Client: My target is thioredoxin from a Desulfurococcaceae archaeon. The site is a largely helical surface with hydrophobic side chains bordered by charged ones.

Target sequence: MSLEKDILELLKKMLSSSAEGKKGREGLELDKVEADSPHGIYVYDFNKEKWILKQVSGNPALPWSDGYYVVYFDNTRCPACRNYDNYWFPFVKVFGRMFPEVNYVIVLCDWFARECVSEAASGAFKKFDVHASPTTILLRVSNSEIREKIEVSGVKKIDELLKLITELTSKK

Starting minibinder: MSEAELIEEVLKKIREEKKEIREDLKKKPPYAVPANFSPEEKEAYWREQKIVLKDLLEQLEDMEAILEFMLARLKRQ

Computed backbone of the complex, before any changes:
């Protein structure tokens, strides 16, 4: 057995174990949602300054109430998502309170659904028809209906996020 | 919360984040890297992350300057 094959088998085992270990418990609190974090739907809690794992199982409840949503569809295997993290997490932590009616959400899953261990996250990718990563979807919800949906692809920097969210929240 | 109070809170968070970024730029690597990366892959990942962190720092500095100007104007009213 070649050394190369032994290394490959170890890497496969590590990747498989990581995927199996990504089942989280709803209510989990994280400073950041990273590629090795449990799959699921996370929401930012400004009082705790934490990302809360809101839903792992069942049909996605997103959007769960009237208001505004900024939803980051995060693919664990996507290098561009890792770059976007560097803008997204500081943006929400630093500037998010400027938009008090906005829910900041991360849907974390594998881009290729067969490796997503969260039914809710996989379902959210399907519900919103997300086929690229990173994807940011902005929603205005009123009377339990989505009234406006803005979908943008790729890394968005601080100024771009501010502009998009300002546009969303200035509409009635 | 008043407009001035919100701007002050955001400025405080900008300054805290800038401090954290500057500390991260001194580390090698500043973030955890996947355990399965080779030494070369770790170095390339860190190099890319440093570029992004420097860009983020510049954006925060620009926003800080704008917000400081707005706050000063509000306090003169």
């Amino acid at each position: 057995m070649s050394l190369e094959k032994d290394i490959l088998e170890l890497l496969k085992k590590m990747l498989s174990s990581s995927a199996e270990g990504k089942k989280g418990r709803e209510g989990l609190e994280l400073d950041k949602v990273e590629a090795d974090s449990p799959h699921g739907i996370y929401v930012y809690d400004f009082n705790k300054e934490k990302w809360i794992l809101k839903q792992v199982s069942g049909n996605p409840a997103l959007p769960w109430s009237d208001g505004y949503y900024v939803v980051y569809f995060d693919n664990t295997r996507c290098p561009a998502c890792r770059n976007y993290d560097n803008y997204w997490f500081p943006f929400v932590k630093v500037f998010g309170r400027m938009f008090p009616e906005v829910n900041y959400v991360i849907v974390l899953c594998d881009w290729f659904a067969r490796e997503c261990v969260s039914e809710a996250a996989s379902g959210a990718f399907k519900k919103f028809d997300v086929h690229a990563s990173p994807t940011t979807i902005l929603l205005r919800v009123s009377n339990s209906e989505i009234r406006e949906k803005i979908e943008v692809s790729g890394v968005k920097k601080i100024d771009e996020l501010l502009k998009l969210i300002t546009e969303l929240t200035s509409k009635k | 919360m008043s407009e001035a109070e919100l701007i002050e809170e955001v400025l405080k968070k900008i300054r805290e984040e800038k401090k954290e970024i500057r500390e991260d730029l001194k580390k090698k690597p500043p973030y955890a890297v996947p355990a399965n990366f080779s030494p070369e892959e770790k170095e390339a990942y860190w190099r890319e992350q440093k570029i992004v962190l420097k860009d983020l720092l510049e954006q925060l500095e620009d926003m800080e300057a704008i917000l400081e100007f707005m706050l000063a104007r509000l306090k003169r009213q």

Consultant: All structures and outcomes here come from computational prediction, not from measurement. The binder starts with two helices against the target. On the first, V10, I14 and E17 cover target V94 and its neighbours, while E9, K13, E17 and E20 form salt bridges. On the second, a stripe from E48 to M63 meets target residues including N86, Y87, F95 and I158. Each design builds on the running best, initially this sequence.

Client: Is I14H+L56R predicted to strengthen or weaken binding?

Consultant: To weaken it, so neither mutation stays. Binder I14 originally rests on target V94 and F95, and binder L56 on target Y87, P90 and I158. The variant has no reliable placement. Polar side chains may suit these greasy surfaces poorly, but their separate effects are unknown.

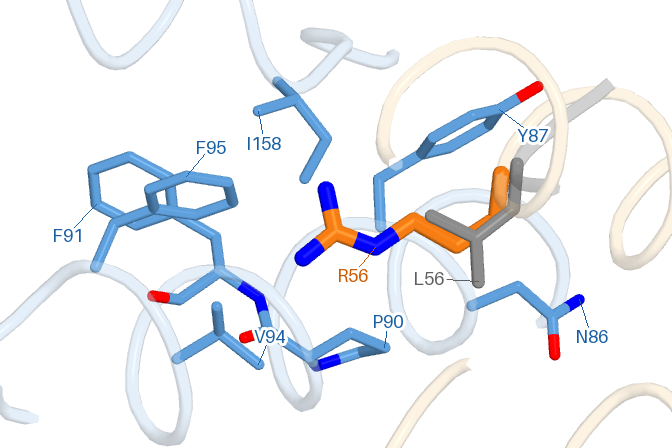
L56R is overlaid on the earlier pose near target Y87, P90 and I158, with the old side chain gray, the new one orange and target residues blue. In every panel, a dashed line is a polar contact in that particular model; a bond that most other predictions lack is treated as absent in the text.

Client: Does I14L+L56R give the target a stronger partner than the running best?

Consultant: No, a weaker one is predicted, and it is dropped. Binder position 14 stays hydrophobic this time, yet the binding mode is again uncertain. Suspicion falls on the shared arginine, long and charged beside target Y87 and I158, although I14L could also contribute.

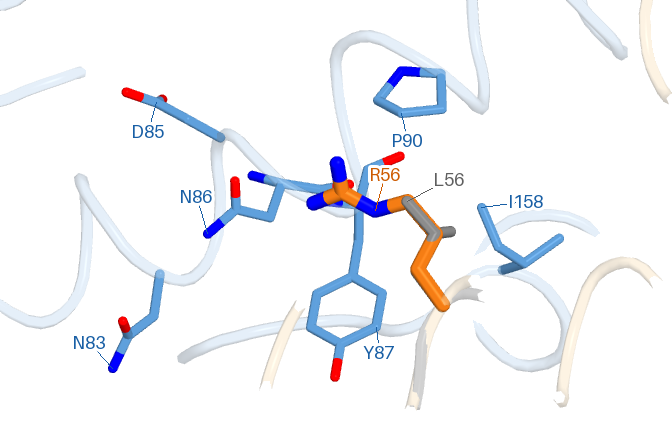
L56R is overlaid on the earlier pose among target N86, Y87, P90 and I158.

Client: Does E17R+N36D push affinity up or down?

Consultant: Down, in the prediction, so the starting design stands. Binder E17 lies against target P90 and V94 and pairs with target K93, while binder N36 is a loop residue without a lasting contact. Arginine would replace attraction to that lysine with repulsion, a plausible but unisolated reason why the variant finds no clear pose.

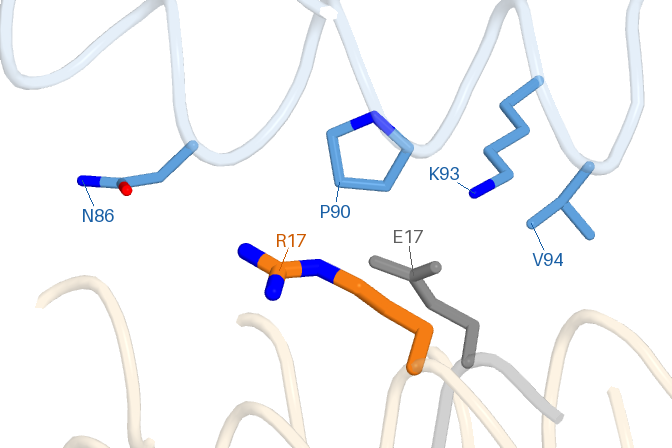
E17R is shown with target P90, K93 and V94.

Client: Should L6Y strengthen or weaken binding?

Consultant: Neither; predicted binding stays about the same, and L6 remains. Both leucine and tyrosine lean on target R97 from the first helix, so the aromatic ring seems to add nothing useful.

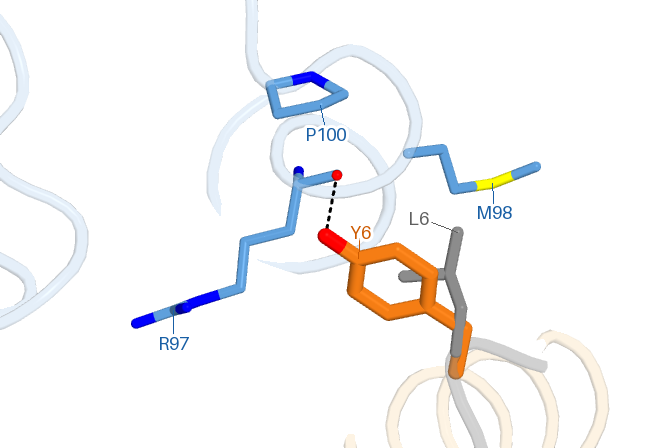
L6Y is shown beside target R97, M98 and P100.

Client: Would Q49L+D55Q make a stronger partner?

Consultant: No, it is modelled as weaker and is set aside. On the second helix, binder Q49 hydrogen-bonds to target N86, while binder D55 hydrogen-bonds to target Y87 and forms a salt bridge with K157. The variant's contacts are uncertain, but leucine cannot make the first bond and glutamine lacks the charge for the bridge. Either loss could matter.

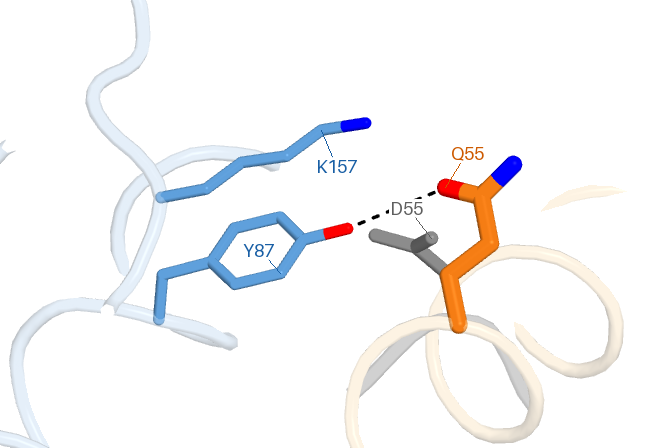
D55Q is shown with target Y87 and K157.

Client: Which way does L56K+M63F move affinity?

Consultant: Down, as computed, so both are discarded. Binder M63 normally nestles against target F95 and L162, and binder L56 against target Y87, P90 and I158. No dependable pose emerges. A rigid ring may crowd the first patch, or lysine may bury a charge in the second.

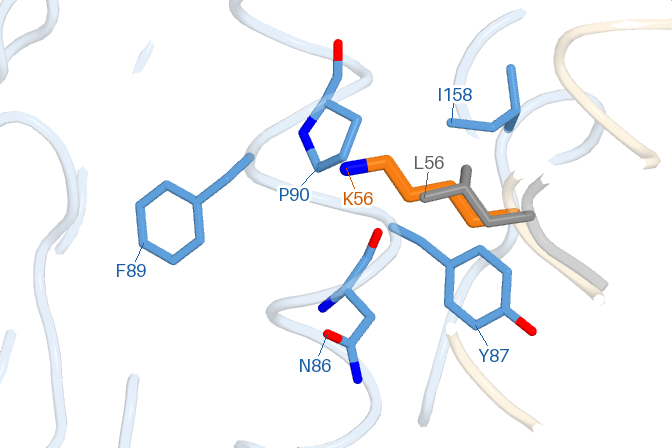
L56K is overlaid on the earlier pose near target Y87, P90 and I158.

Client: Is A35K expected to strengthen or weaken binding?

Consultant: It is predicted to strengthen it, and A35K joins the running best. Neither alanine nor lysine at this binder loop position holds a steady contact with the target, so the contacts do not explain the gain.

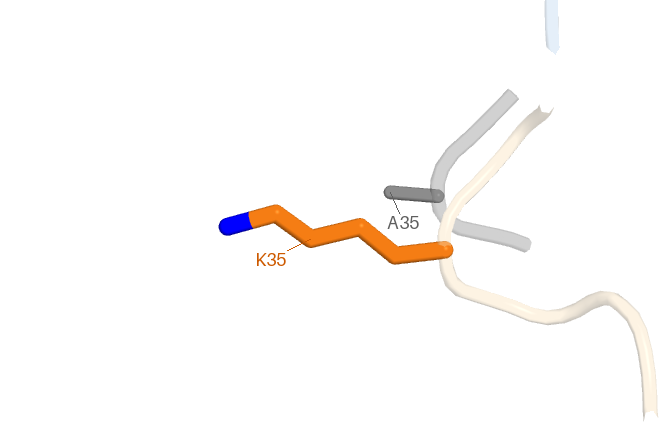
A35K is shown with the old binder overlaid on the new pose and no target residue near enough to draw.

Client: Does Y45I offer the target a stronger partner?

Consultant: No, an equivalent one by prediction, so Y45 stays. This second-helix position has no consistent contact with either side chain, which fits the indifference to losing the ring.

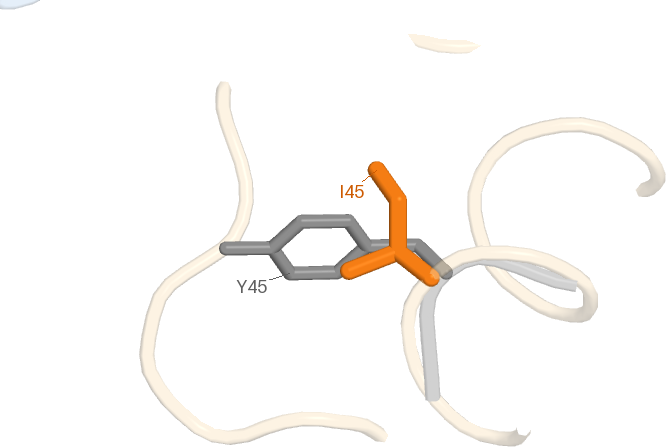
Y45I is shown with the old binder overlaid on the new pose and no target residue within drawing range.

Client: Does F37L+Q59Y send affinity up or down?

Consultant: Far down, in the prediction, and the pair is rejected. Binder F37, in the loop, has no steady contact here. Binder Q59 fits against target K157 and I158 and hydrogen-bonds to the I158 backbone and to D159. The variant cannot be placed reliably. A bulky tyrosine probably cannot reproduce the amide's bonds, though this pair alone cannot assign blame.

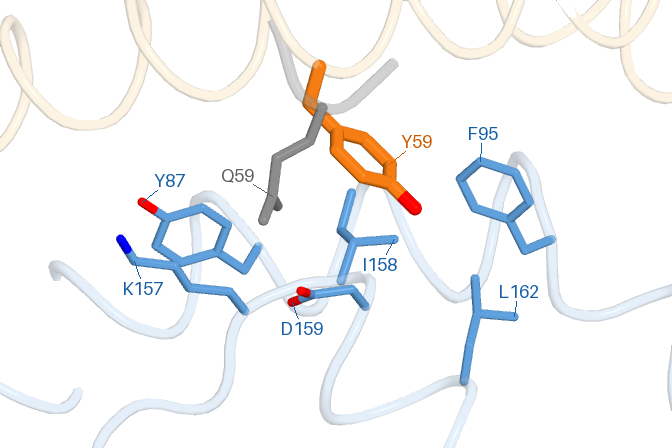
Q59Y is shown among target K157, I158, D159 and L162.

Client: Would E41K+Q59K strengthen or weaken binding?

Consultant: It is predicted to weaken it, leaving the running best unchanged. Binder E41, on the second helix, has no regular partner, so losing the bonds of Q59 is the likelier cause. The new pose is uncertain; lysine might seem suited to target D159, but it would also sit near target K157 and cannot accept a hydrogen bond.

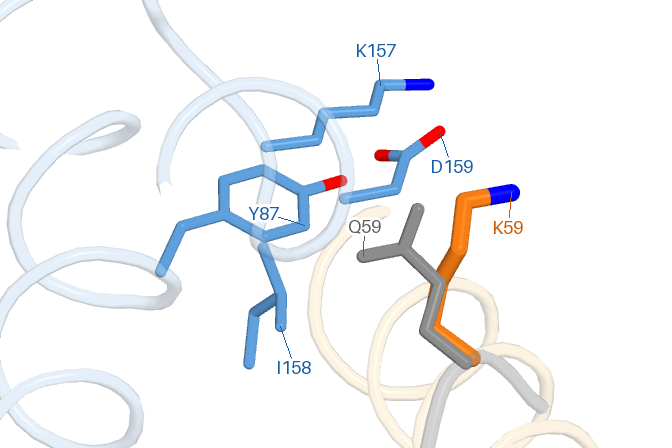
Q59K is shown with target K157, I158 and D159.

Client: Does F37L alone make a stronger partner?

Consultant: No, a comparable one is predicted, and it is not kept. Neither loop side chain engages the target steadily, although binder V52 gains a contact with target N83. This points to Q59Y as the main cause of the large drop with F37L+Q59Y.

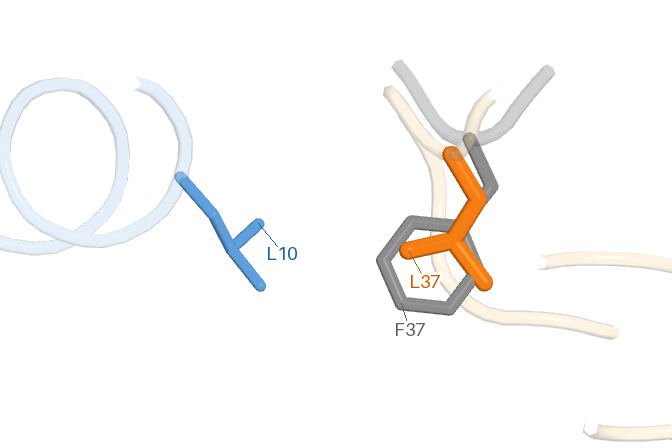
F37L is shown near target L10, with the old binder overlaid on the new pose.

Client: Does E17D raise or lower affinity?

Consultant: It lowers predicted affinity sharply, so E17 stays. Aspartate keeps the charge but is one carbon shorter, and the binder no longer settles convincingly. Glutamate's length is probably needed to lie across target P90 and V94 while reaching K93.

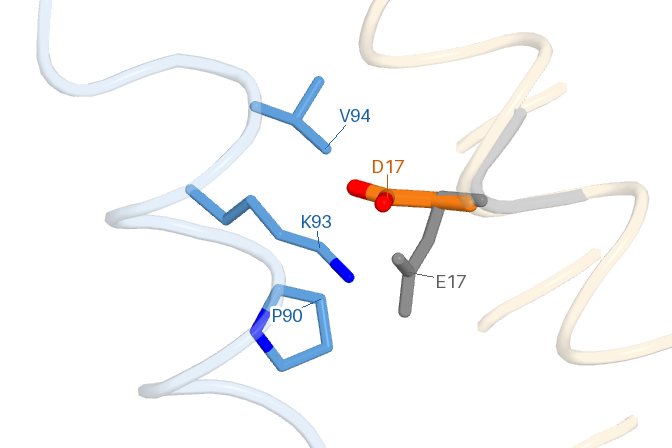
E17D is overlaid on the earlier pose beside target P90, K93 and V94.

Client: Is Q49Y predicted to strengthen or weaken binding?

Consultant: Neither; modelled binding is about level, and Q49 is retained. In the running best, binder Q49 only grazes target N86, and tyrosine does the same. The larger side chain apparently finds no extra surface to use.

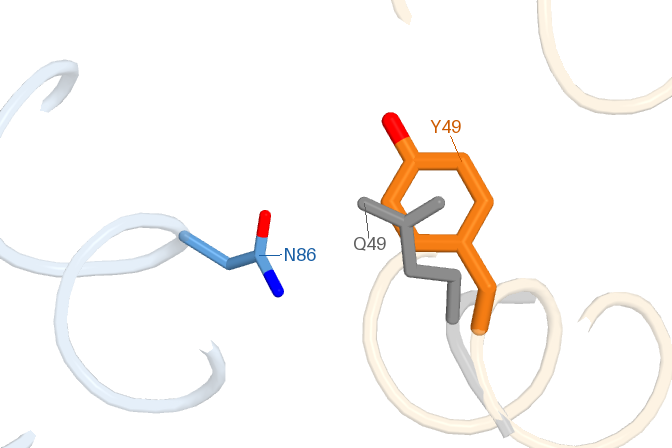
Q49Y is shown next to target N86.

Client: Does the target get a stronger partner from E9A+K13E?

Consultant: No, a weaker one is expected, so neither carries forward. Binder E9 forms a salt bridge with target R97, while binder K13 forms one with target E49 and rests on V94. The variant's placement is unresolved, but alanine would remove one bridge and glutamate would turn the other into repulsion. Either could account for the loss.

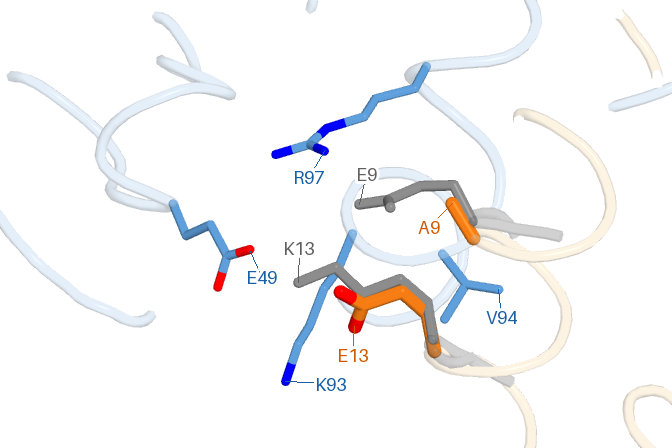
E9A+K13E is shown with target E49, K93, V94 and R97.

Client: Does K13I push affinity up or down?

Consultant: Steeply down, as computed, and K13 stays. No trustworthy pose remains. Isoleucine could in principle cover target V94, but cannot pair with target E49. Both replacements tried here remove the positive charge, suggesting that the lysine's salt bridge matters.

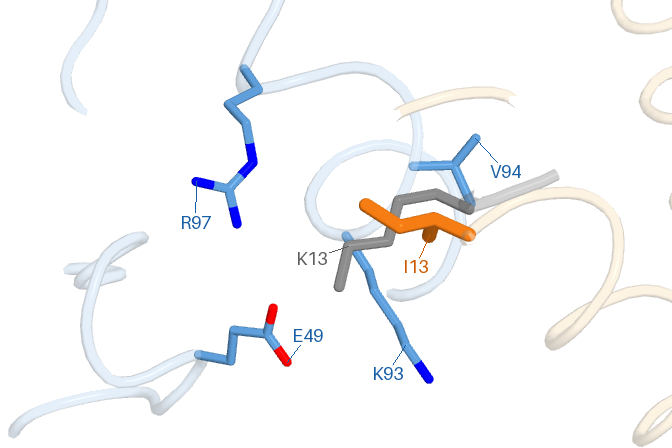
K13I is shown with target E49, K93, V94 and R97.

Client: Should L56A strengthen or weaken binding?

Consultant: It is predicted to strengthen it greatly, and L56A joins A35K in the running best. Leucine touches target Y87, P90 and I158, whereas alanine touches only Y87. However, binder V52, L53 and D55 gain packing against target N83, N86 and Y87, respectively. The smaller side chain may let the second helix sit closer. That would also fit the losses in designs with long arginine or lysine here, although those carry other mutations.

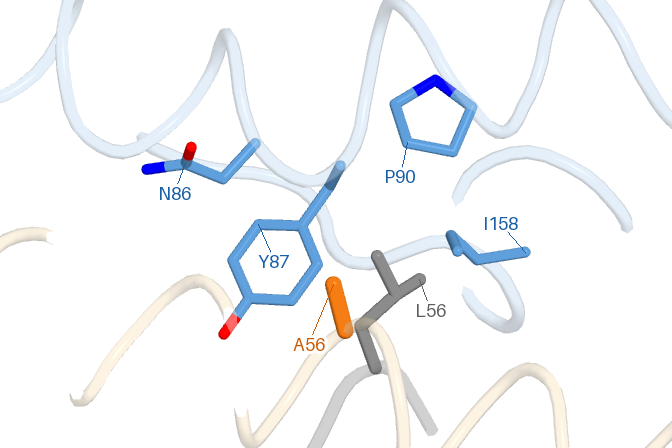
L56A is shown among target N86, Y87, P90 and I158.

Client: Does F37Y+L53M give a stronger partner than the running best?

Consultant: Yes, a stronger one is predicted, and both mutations are kept. In the design carrying L56A, binder F37 lies against target L10, K13 and M14; tyrosine instead just brushes target P79. Binder L53 packs against target N86, which methionine only skims. These lighter contacts do not explain the gain, and neither mutation can be credited alone.

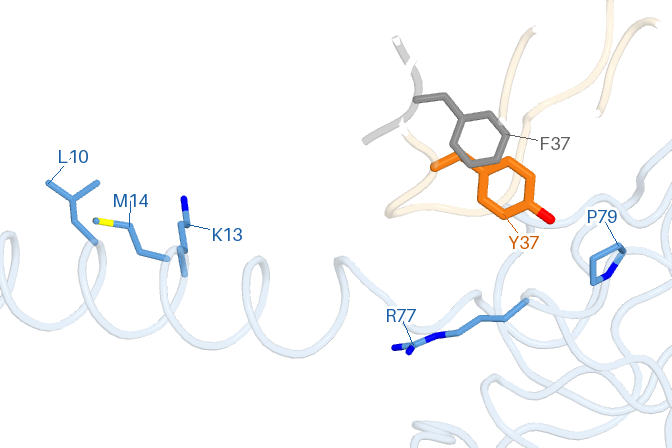
F37Y is shown with target L10, K13, M14, R77 and P79.

Client: Which design is best overall?

Consultant: A35K+F37Y+L53M+L56A, which is predicted to bind far better than the start and has a confidently modelled interface.

Final sequence: MSEAELIEEVLKKIREEKKEIREDLKKKPPYAVPKNYSPEEKEAYWREQKIVMKDALEQLEDMEAILEFMLARLKRQ

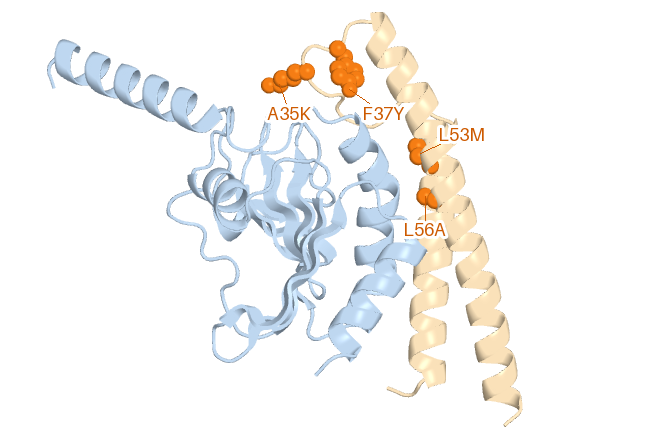
The final complex is shown with the target pale blue, the binder pale orange and side chains that differ from the start as orange spheres.

Client: What does this target want from a binder?

Consultant: The predictions favor a hydrophobic centre with well-matched polar edges. Binder V10, I14, L60 and M63 surround target F95. Beside them, the preference is for lysine at binder position 13, facing target E49, and glutamate at binder position 17, long enough to reach target K93.

On the second helix, the predictions favor a small residue at position 56 against target Y87, and glutamine at 59 to bond with target I158 and D159. The best design also keeps binder D55 paired with target K157, and binder E48, Q49 and V52 around target N83 and N86. Its loop adds contacts from Y31, A32 and P34 to target N86, E34 and R82, respectively.

The predictions argue against shortening binder E17, removing the charge of binder K13 or replacing Q59 and, less cleanly, against long charged side chains at 56. Larger aromatics at binder positions 6 and 49 bring no benefit; the largest predicted gain comes from making an interface side chain smaller.